The starting design was a helical minibinder of 77 residues, set against a bacterial Activator of Hsp90 ATPase homologue 1/2-like C-terminal domain-containing protein.

Target sequence: MNATNTTTANREIRTTRSFDAPRDLVFRMWTEPEHIVHWWGPRGFTNTFETMDIRPGGVCKFVMHGPDGTDYPNLIVFLEVIRPEKLVYKHGSDKEDHPGDFHVTVLFMEQNGKTTLDMTMLFKTAEQRNETVEKYGAVEGLNQTMDRLVEYLAKQKKG

Starting design: MKLTKKQKEKLIRRLEVMAENPAAYGKPSAEDFLKQVFGEPSEEVVKLVEYAQRKFRELSKEERKKALEEFKKLVNQ

This is the structural model for those sequences.
């Protein structure tokens, strides 16, 4: 029996979301650029991908375009890619070793043709986690992103 | 506050999108916006953007509409 390590809990955002789609399809939405561009980010954002290399050590570089015309460069470095059940990656700006960088673990679990997605975002400090959640509304922004994925998946199932 | 016409328009648009969807806009996005629009923004502009961003997250949707009009007046001075 593993001892629970609770020292990282105050540095984490955990969310669970269910999708009415098979796990393989949901996983492809997260790993194929022709799909990611349509749902990634809070509402009103669009995306342009420069590089998308989905493997351990692979780099994804892209720009999120805000509805106000501001561009937000992003960098993801994949640490683990276990198709179709697990992704681990570091997410940050296009700046090296930014203090606001965070790690993301995404688990995809299928039952009865539906997928449960368990996402853990791990920040370097509790202060950074709390600032992101409490001052900047990261949980609400994340929910918008997940809602966009739900909507996009519904379109993919019809096509 | 001394702004070009273009800077004023972009600042007002930023305020509008923050009021509509405050959850989409965090501290890094404010820094990127300020750099892209102003380069080296004045302390007054920085304070306005940061204050508005914090304020919109505290307010209801209806309260944000009222606050937005107040912020627009400040920008247009």

All structures and binding outcomes described here were computed, not measured.

From the binder's first helix, Arg13 and Val17 lay against the target's Pro67–Asp68 loop, and Arg14 formed a salt bridge with Asp68. The binder loop that followed reached target Pro42, Phe45, Pro67, Tyr136, Glu140 and Gln144. The second helix met target strand residues Asp71 and Tyr72, and the third touched target Lys135 and Tyr136. Each mutant was made from, and compared with, the best design so far, called the template.

## Mutant 1: Tyr25 and Arg57

The binder received arginine in place of Tyr25, which had rested on target Phe45 and Pro67, and glutamine in place of Arg57, which had touched target Lys135 and Tyr136. The modelled interface improved greatly, and this mutant became the template.

The binder shifted: Arg25 hydrogen-bonded to the backbone of target Glu134, Gln57 kept no steady contact, and binder Lys27 and Pro28 settled on target Tyr72 and Phe45, respectively. Arginine, a long hydrogen-bond donor, may have anchored this pose, though the pair of mutations left the credit unassigned.

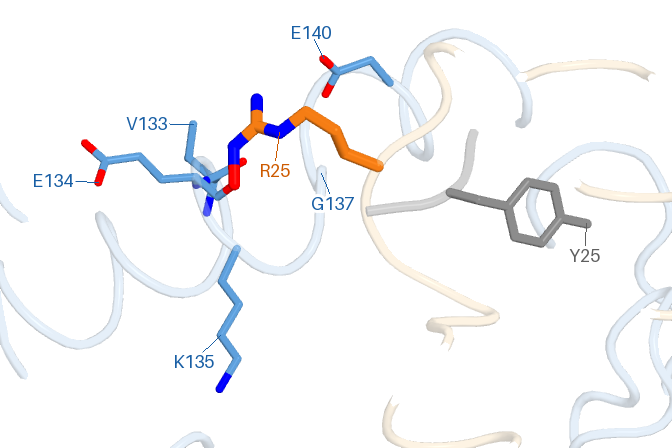
Arginine (orange) in place of Tyr25 (gray), with the old binder laid onto the new pose and target residues, including Glu134, in blue. Throughout, dashed lines are the polar contacts of just the one model drawn; the description keeps to bonds found in a majority of the models.

## Mutant 2: Ser29 and Arg54

Alanine went in place of Ser29, whose backbone hydrogen-bonded to target Tyr72, and tyrosine in place of Arg54, which had no steady partner. Computed binding went down, and neither was kept.

Ala29 retained the backbone bond and added contact with target Lys135 and Tyr136, while Tyr54 found no partner. These contacts did not explain the decline.

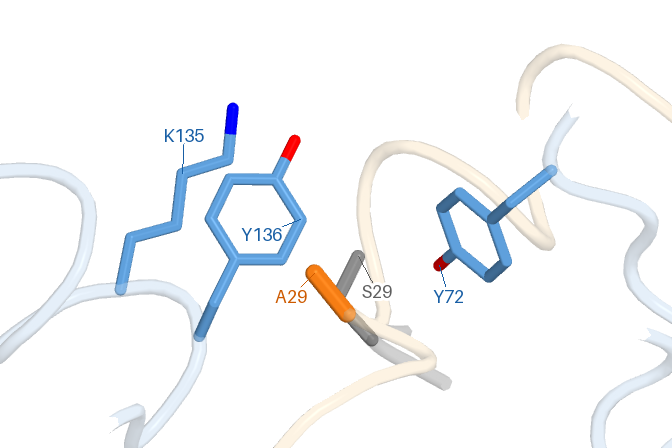
Alanine in place of Ser29, with target Tyr72, Lys135 and Tyr136.

## Mutant 3: Arg25

Tyrosine returned in place of Arg25, the loop residue bonded to target Glu134. This was predicted to impair binding severely, so arginine stayed.

Tyr25 went back to target Phe45 and Pro67, the pose shifted, and binder Pro28 lost those same partners. Tyrosine probably competed with the proline for one nonpolar patch. This single reversal indicated that Arg25 mattered to the first gain.

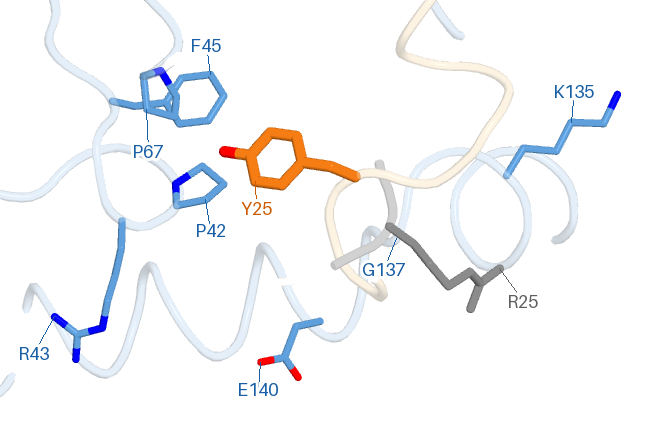
Tyrosine in place of Arg25, with target Phe45, Pro67 and Lys135.

## Mutant 4: Pro28

Histidine was put in place of Pro28, which sat at the start of the second helix among target Phe45, Pro67, Asp68 and Tyr72. The mutant was expected to be a much weaker binder and was dropped.

No reliable pose emerged. In the template's orientation, this largely nonpolar site probably suited compact proline better than a larger, polar ring.

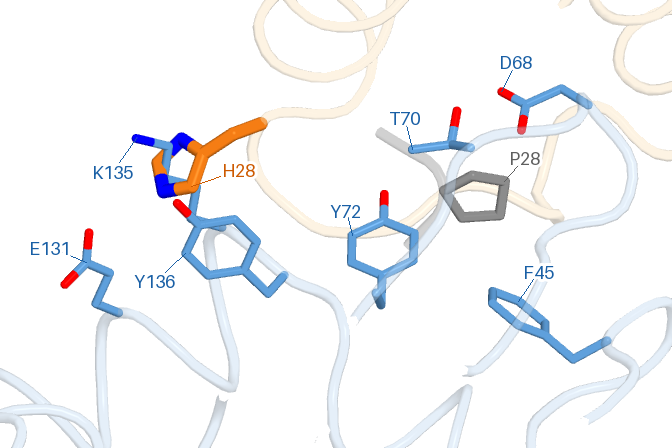
Histidine in place of Pro28, laid onto the template's pose, with target Phe45, Asp68 and Tyr72.

## Mutant 5: Val17, Lys27 and Glu31

This mutant had isoleucine in place of Val17, alanine in place of Lys27 and histidine in place of Glu31. On the target, the valine had touched Pro67 and Asp68, the lysine Tyr72, and the glutamate Lys135, through a salt bridge. The modelled interface deteriorated sharply, and the template stood.

The binder could not be placed with confidence. Lost charge pairing, lost packing or crowding by isoleucine could each have contributed.

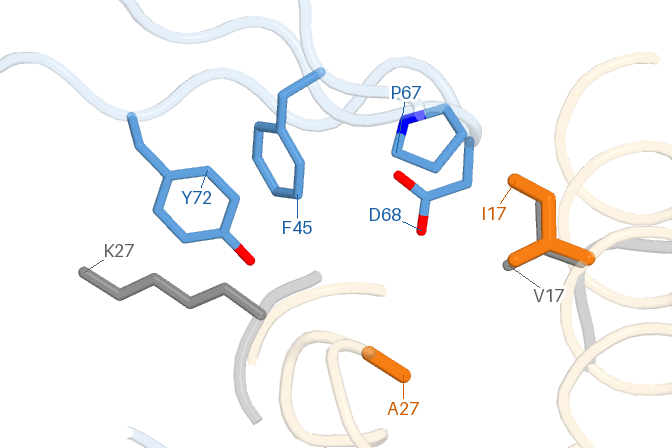
Alanine in place of Lys27 and isoleucine in place of Val17, laid onto the template's pose, with target Pro67, Asp68 and Tyr72.

## Mutant 6: Asp32

Tyrosine went in place of Asp32, which lay against target Tyr72 and hydrogen-bonded to it. The mutation was expected to hurt considerably and was set aside.

Its pose was uncertain. With the second helix seated as it was, a bulky ring may not have fitted where a short carboxylate had.

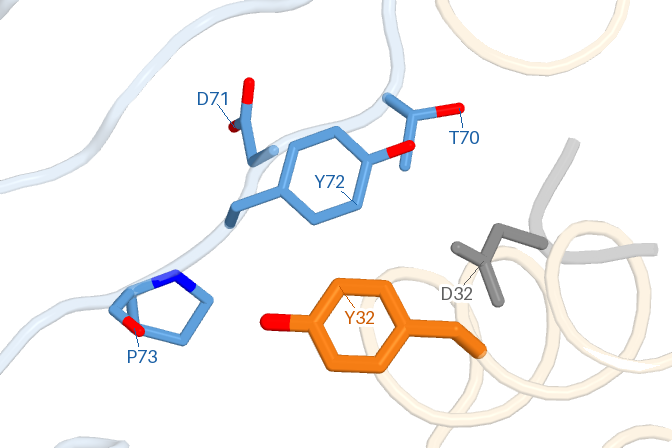
Tyrosine in place of Asp32, with target Asp71, Tyr72 and Pro73.

## Mutant 7: Arg25 and Lys35

Tyrosine in place of Arg25, the partner of target Glu134, came with glutamate in place of Lys35, which had no lasting contact. Computed binding went down steeply, leaving the template unchanged.

Tyr25 again took target Phe45 and Pro67 from binder Pro28 as the pose moved, and Glu35 made no steady contact. The resemblance to mutant 3 suggested that tyrosine was enough to account for the loss.

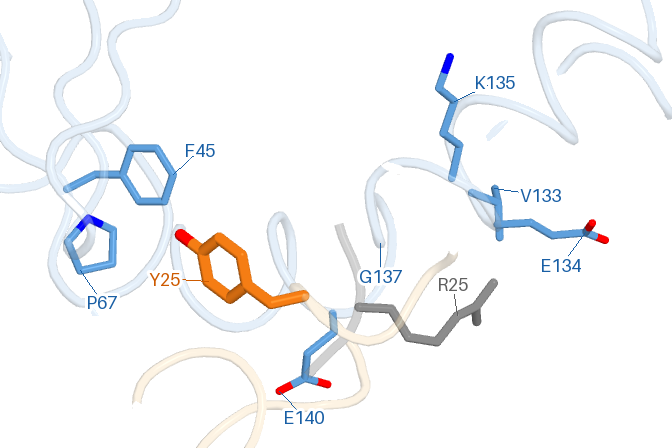
Tyrosine in place of Arg25, with target Phe45, Pro67 and Glu134.

## Mutant 8: Arg13, Lys27 and Gln36

The mutations were asparagine in place of Arg13, phenylalanine in place of Lys27 and threonine in place of Gln36. The arginine and glutamine had hydrogen-bonded to the target backbone at Pro67 and Asp71, respectively, and the lysine had leaned on target Tyr72. The set was predicted to impair binding greatly and was discarded.

No dependable arrangement was found. Asparagine and threonine may have been too short to reach the backbone, although the phenylalanine could not be excluded as a cause.

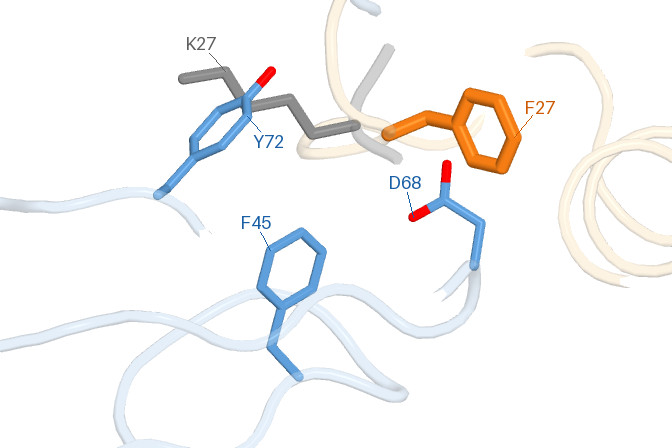
Phenylalanine in place of Lys27, with target Phe45, Asp68 and Tyr72.

## Mutant 9: Arg25, Asp32 and Phe33

Leucine stood in place of Arg25, glutamate in place of Asp32 and leucine in place of Phe33. The old residues had touched target Glu134, Tyr72 and Asp68, respectively. A far weaker binder was expected, and the template was retained.

The pose was unresolved. Leucine could not supply arginine's side-chain hydrogen bond, a plausible cost that was inseparable from the other two changes.

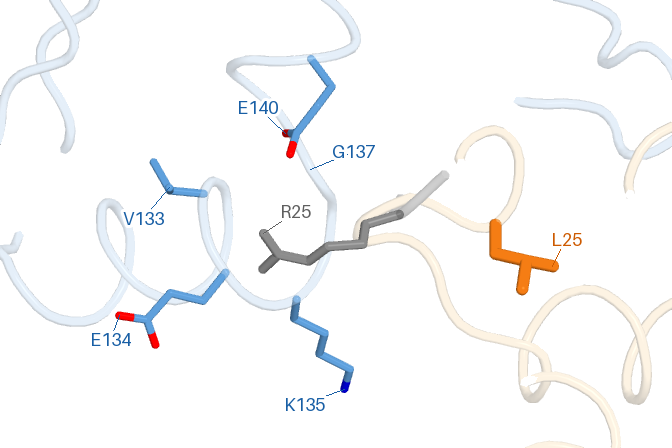
Leucine in place of Arg25, laid onto the template's pose, with target Glu134 and Lys135.

## Mutant 10: Arg13 and Gln36

Alanine went in place of Arg13, bonded to the backbone of target Pro67, and methionine in place of Gln36, bonded to that of target Asp71. The modelled interface deteriorated markedly, and both were dropped.

The binder had no convincing placement. Neither new side chain could donate a hydrogen bond, so two ties to the target backbone were probably lost together.

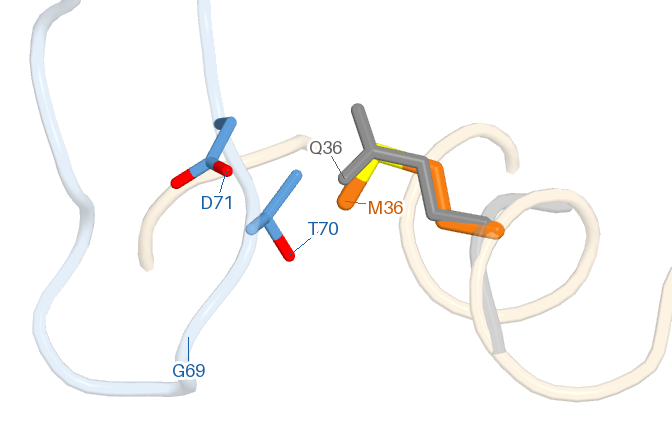
Methionine in place of Gln36, laid onto the template's pose, with target Gly69, Thr70 and Asp71.

## Mutant 11: Gly26

Serine was introduced in place of Gly26, a loop residue that only grazed target Lys135, Tyr136 and Gly137. It was expected to hurt badly, so glycine remained.

No trustworthy pose resulted. The loop may have needed a backbone conformation favorable only to glycine, or lacked room for a side chain.

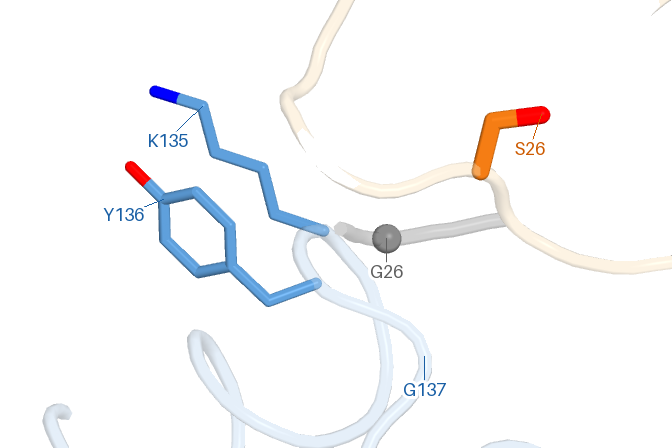
Serine in place of Gly26, laid onto the template's pose, with target Lys135, Tyr136 and Gly137.

## Mutant 12: Arg25 and Gln36

Leucine in place of Arg25 was paired with isoleucine in place of Gln36. The originals had hydrogen-bonded to the target backbone at Glu134 and Asp71. Computed binding went far down, and the template held.

The binder's position was uncertain. Hydrocarbon side chains presumably forfeited both bonds, though the share of each was unknown.

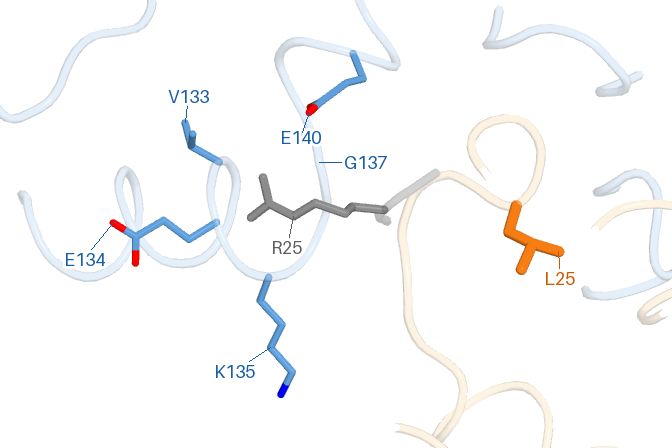
Leucine in place of Arg25, laid onto the template's pose, with target Glu134 and Glu140.

## Mutant 13: Arg14

Valine went in place of Arg14, which formed the first helix's salt bridge with target Asp68. This was predicted to impair binding heavily and was not kept.

No clear pose was obtained. Short, uncharged valine could not pair with the carboxylate, suggesting that the bridge was an important anchor.

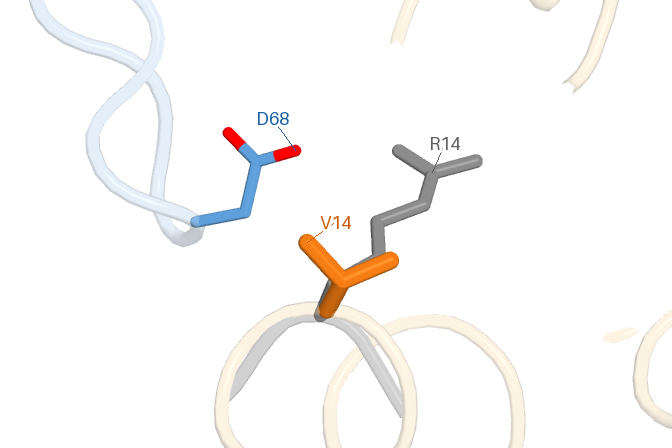
Valine in place of Arg14, laid onto the template's pose, with target Asp68.

## Mutant 14: Lys27, Pro28 and Gln36

The binder took tryptophan in place of Lys27, valine in place of Pro28 and histidine in place of Gln36. On the target, these had met Tyr72, the patch around Phe45, and Thr70 with Asp71, respectively. The modelled interface deteriorated severely, and none was carried forward.

Placement was unreliable. Added bulk at the start of the second helix, or a lost backbone bond farther along, may have been responsible.

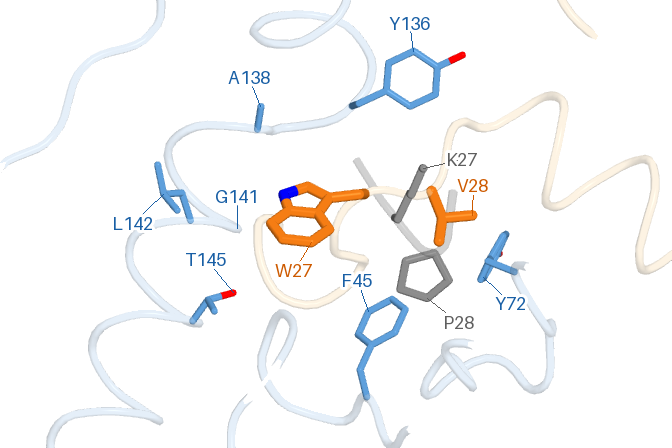
Tryptophan in place of Lys27 and valine in place of Pro28, with target Phe45, Tyr72 and Tyr136.

## Mutant 15: Arg25, Pro28 and Asp32

This mutant had alanine in place of Arg25, histidine in place of Pro28 and tyrosine in place of Asp32. Their target partners had been Glu134, the patch around Phe45, and Tyr72, respectively. It was expected to be a much stronger binder and became the template.

In a shifted pose, His28 hydrogen-bonded to target His98, Tyr32 lay against target Tyr72 and Pro73, and Ala25 merely brushed target Tyr136. Binder Asn21 regained a hydrogen bond to target Gln144. The histidine and tyrosine had each been predicted to hurt alone, so the gain apparently depended on the combination. Perhaps releasing the arginine's tether let both rings reach surfaces that suited them.

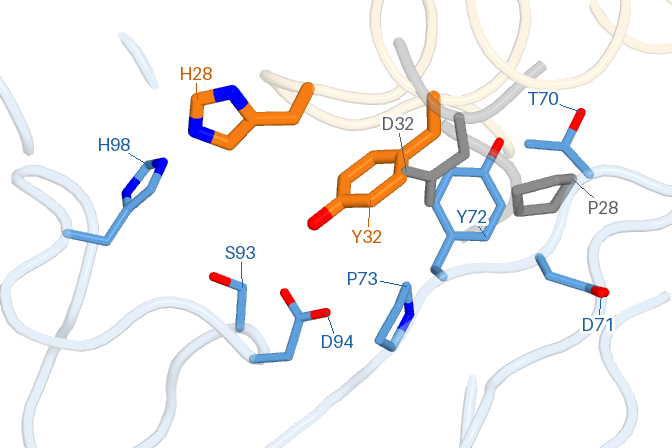
Histidine in place of Pro28 and tyrosine in place of Asp32, the old binder laid onto the new pose, with target Tyr72, Pro73 and His98.

## Mutant 16: Arg14, Ala25 and Gly26

Leucine went in place of Arg14, still paired with target Asp68, along with tyrosine in place of Ala25 and serine in place of Gly26, two residues that skimmed target Tyr136. Computed binding went down sharply, and all three were rejected.

No pose could be assigned confidently. Earlier single mutants made each change suspect: a lost salt bridge, a ring at position 25 and a lost glycine.

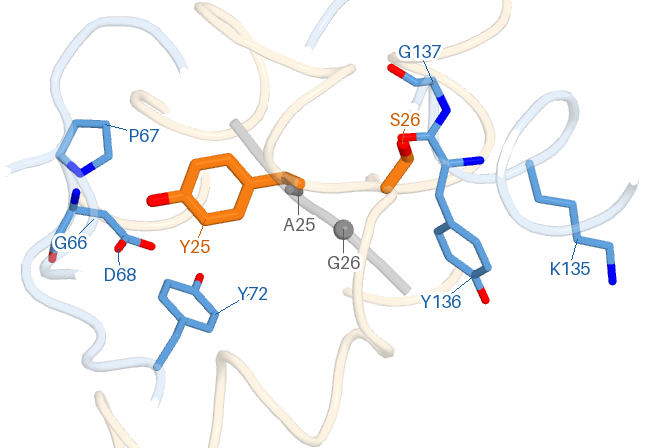
Tyrosine in place of Ala25 and serine in place of Gly26, laid onto the template's pose, with target Pro67, Asp68 and Tyr136.

## Mutant 17: Lys35

Glutamate was put in place of Lys35, a second-helix residue without a steady partner. The mutation was predicted to improve binding and entered the template.

Glu35 formed a salt bridge with target Lys95. It had found no partner in mutant 7, so the newer pose had probably brought this position within reach of the positive charge.

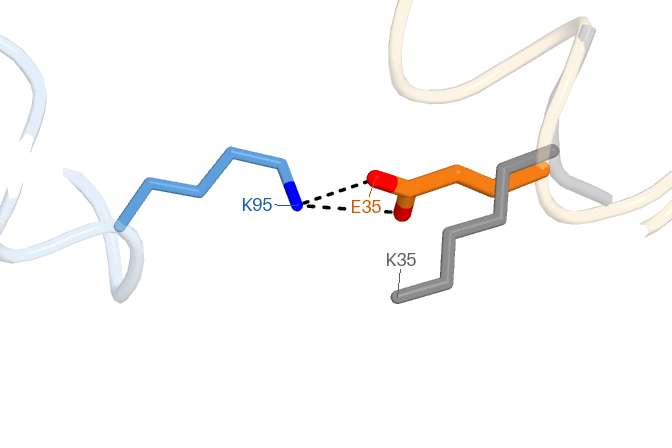
Glutamate in place of Lys35, with target Lys95.

## Mutant 18: Ala25, Gly26 and Arg54

The mutations were tyrosine in place of Ala25, serine in place of Gly26 and tyrosine in place of Arg54. The loop pair had lightly touched target Tyr136, and the arginine had grazed target Lys135. The modelled interface deteriorated greatly, and the template stayed.

Tyr25 lodged against target Phe45, Asp68 and Tyr72, while Ser26 and Tyr54 remained peripheral. Binder Arg14 and Val17 lost their packing against target Asp68. The loop tyrosine may have disturbed the first helix's grip, though the serine could also have contributed.

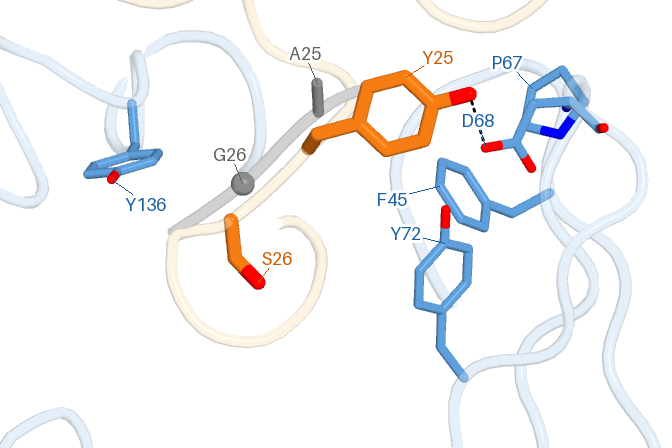
Tyrosine in place of Ala25 and serine in place of Gly26, with target Phe45, Asp68, Tyr72 and Tyr136.

## What the predictions favored

Mutant 17 was the best design overall. It differed from the start by Ala25, His28, Tyr32, Glu35 and Gln57, had a confidently modelled interface, and was expected to be a far stronger binder.

Final design: MKLTKKQKEKLIRRLEVMAENPAAAGKHSAEYFLEQVFGEPSEEVVKLVEYAQRKFQELSKEERKKALEEFKKLVNQ

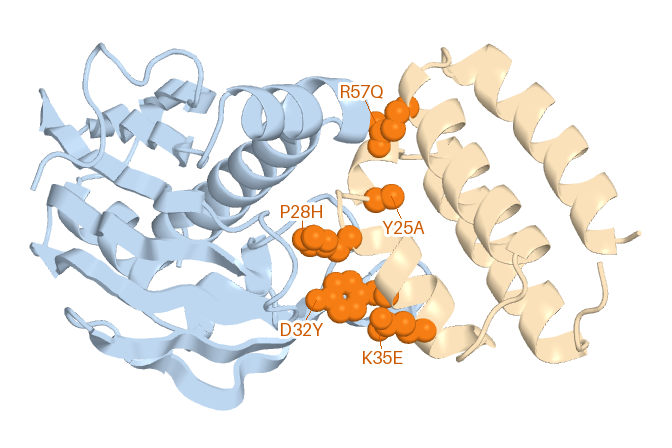
The final complex, with the target pale blue, the binder pale orange and side chains that differ from the start as orange spheres.

The predictions favored a binder that held the target's Pro67–Asp68 loop with a positive charge at position 14, supported by Arg13 and Val17. Long hydrogen-bond donors at binder positions 13 and 36 reached the target backbone, although neither was tested alone. On the second helix, His28 and Tyr32 were favored together with a small Ala25, setting rings against target His98, Tyr72 and Pro73. In that pose, binder Glu31 and Glu35 paired with target Lys95, and binder Lys27 with target Glu131.

The predictions argued against tyrosine at binder position 25, replacing Gly26, removing the charge of Arg14, and introducing either second-helix ring by itself.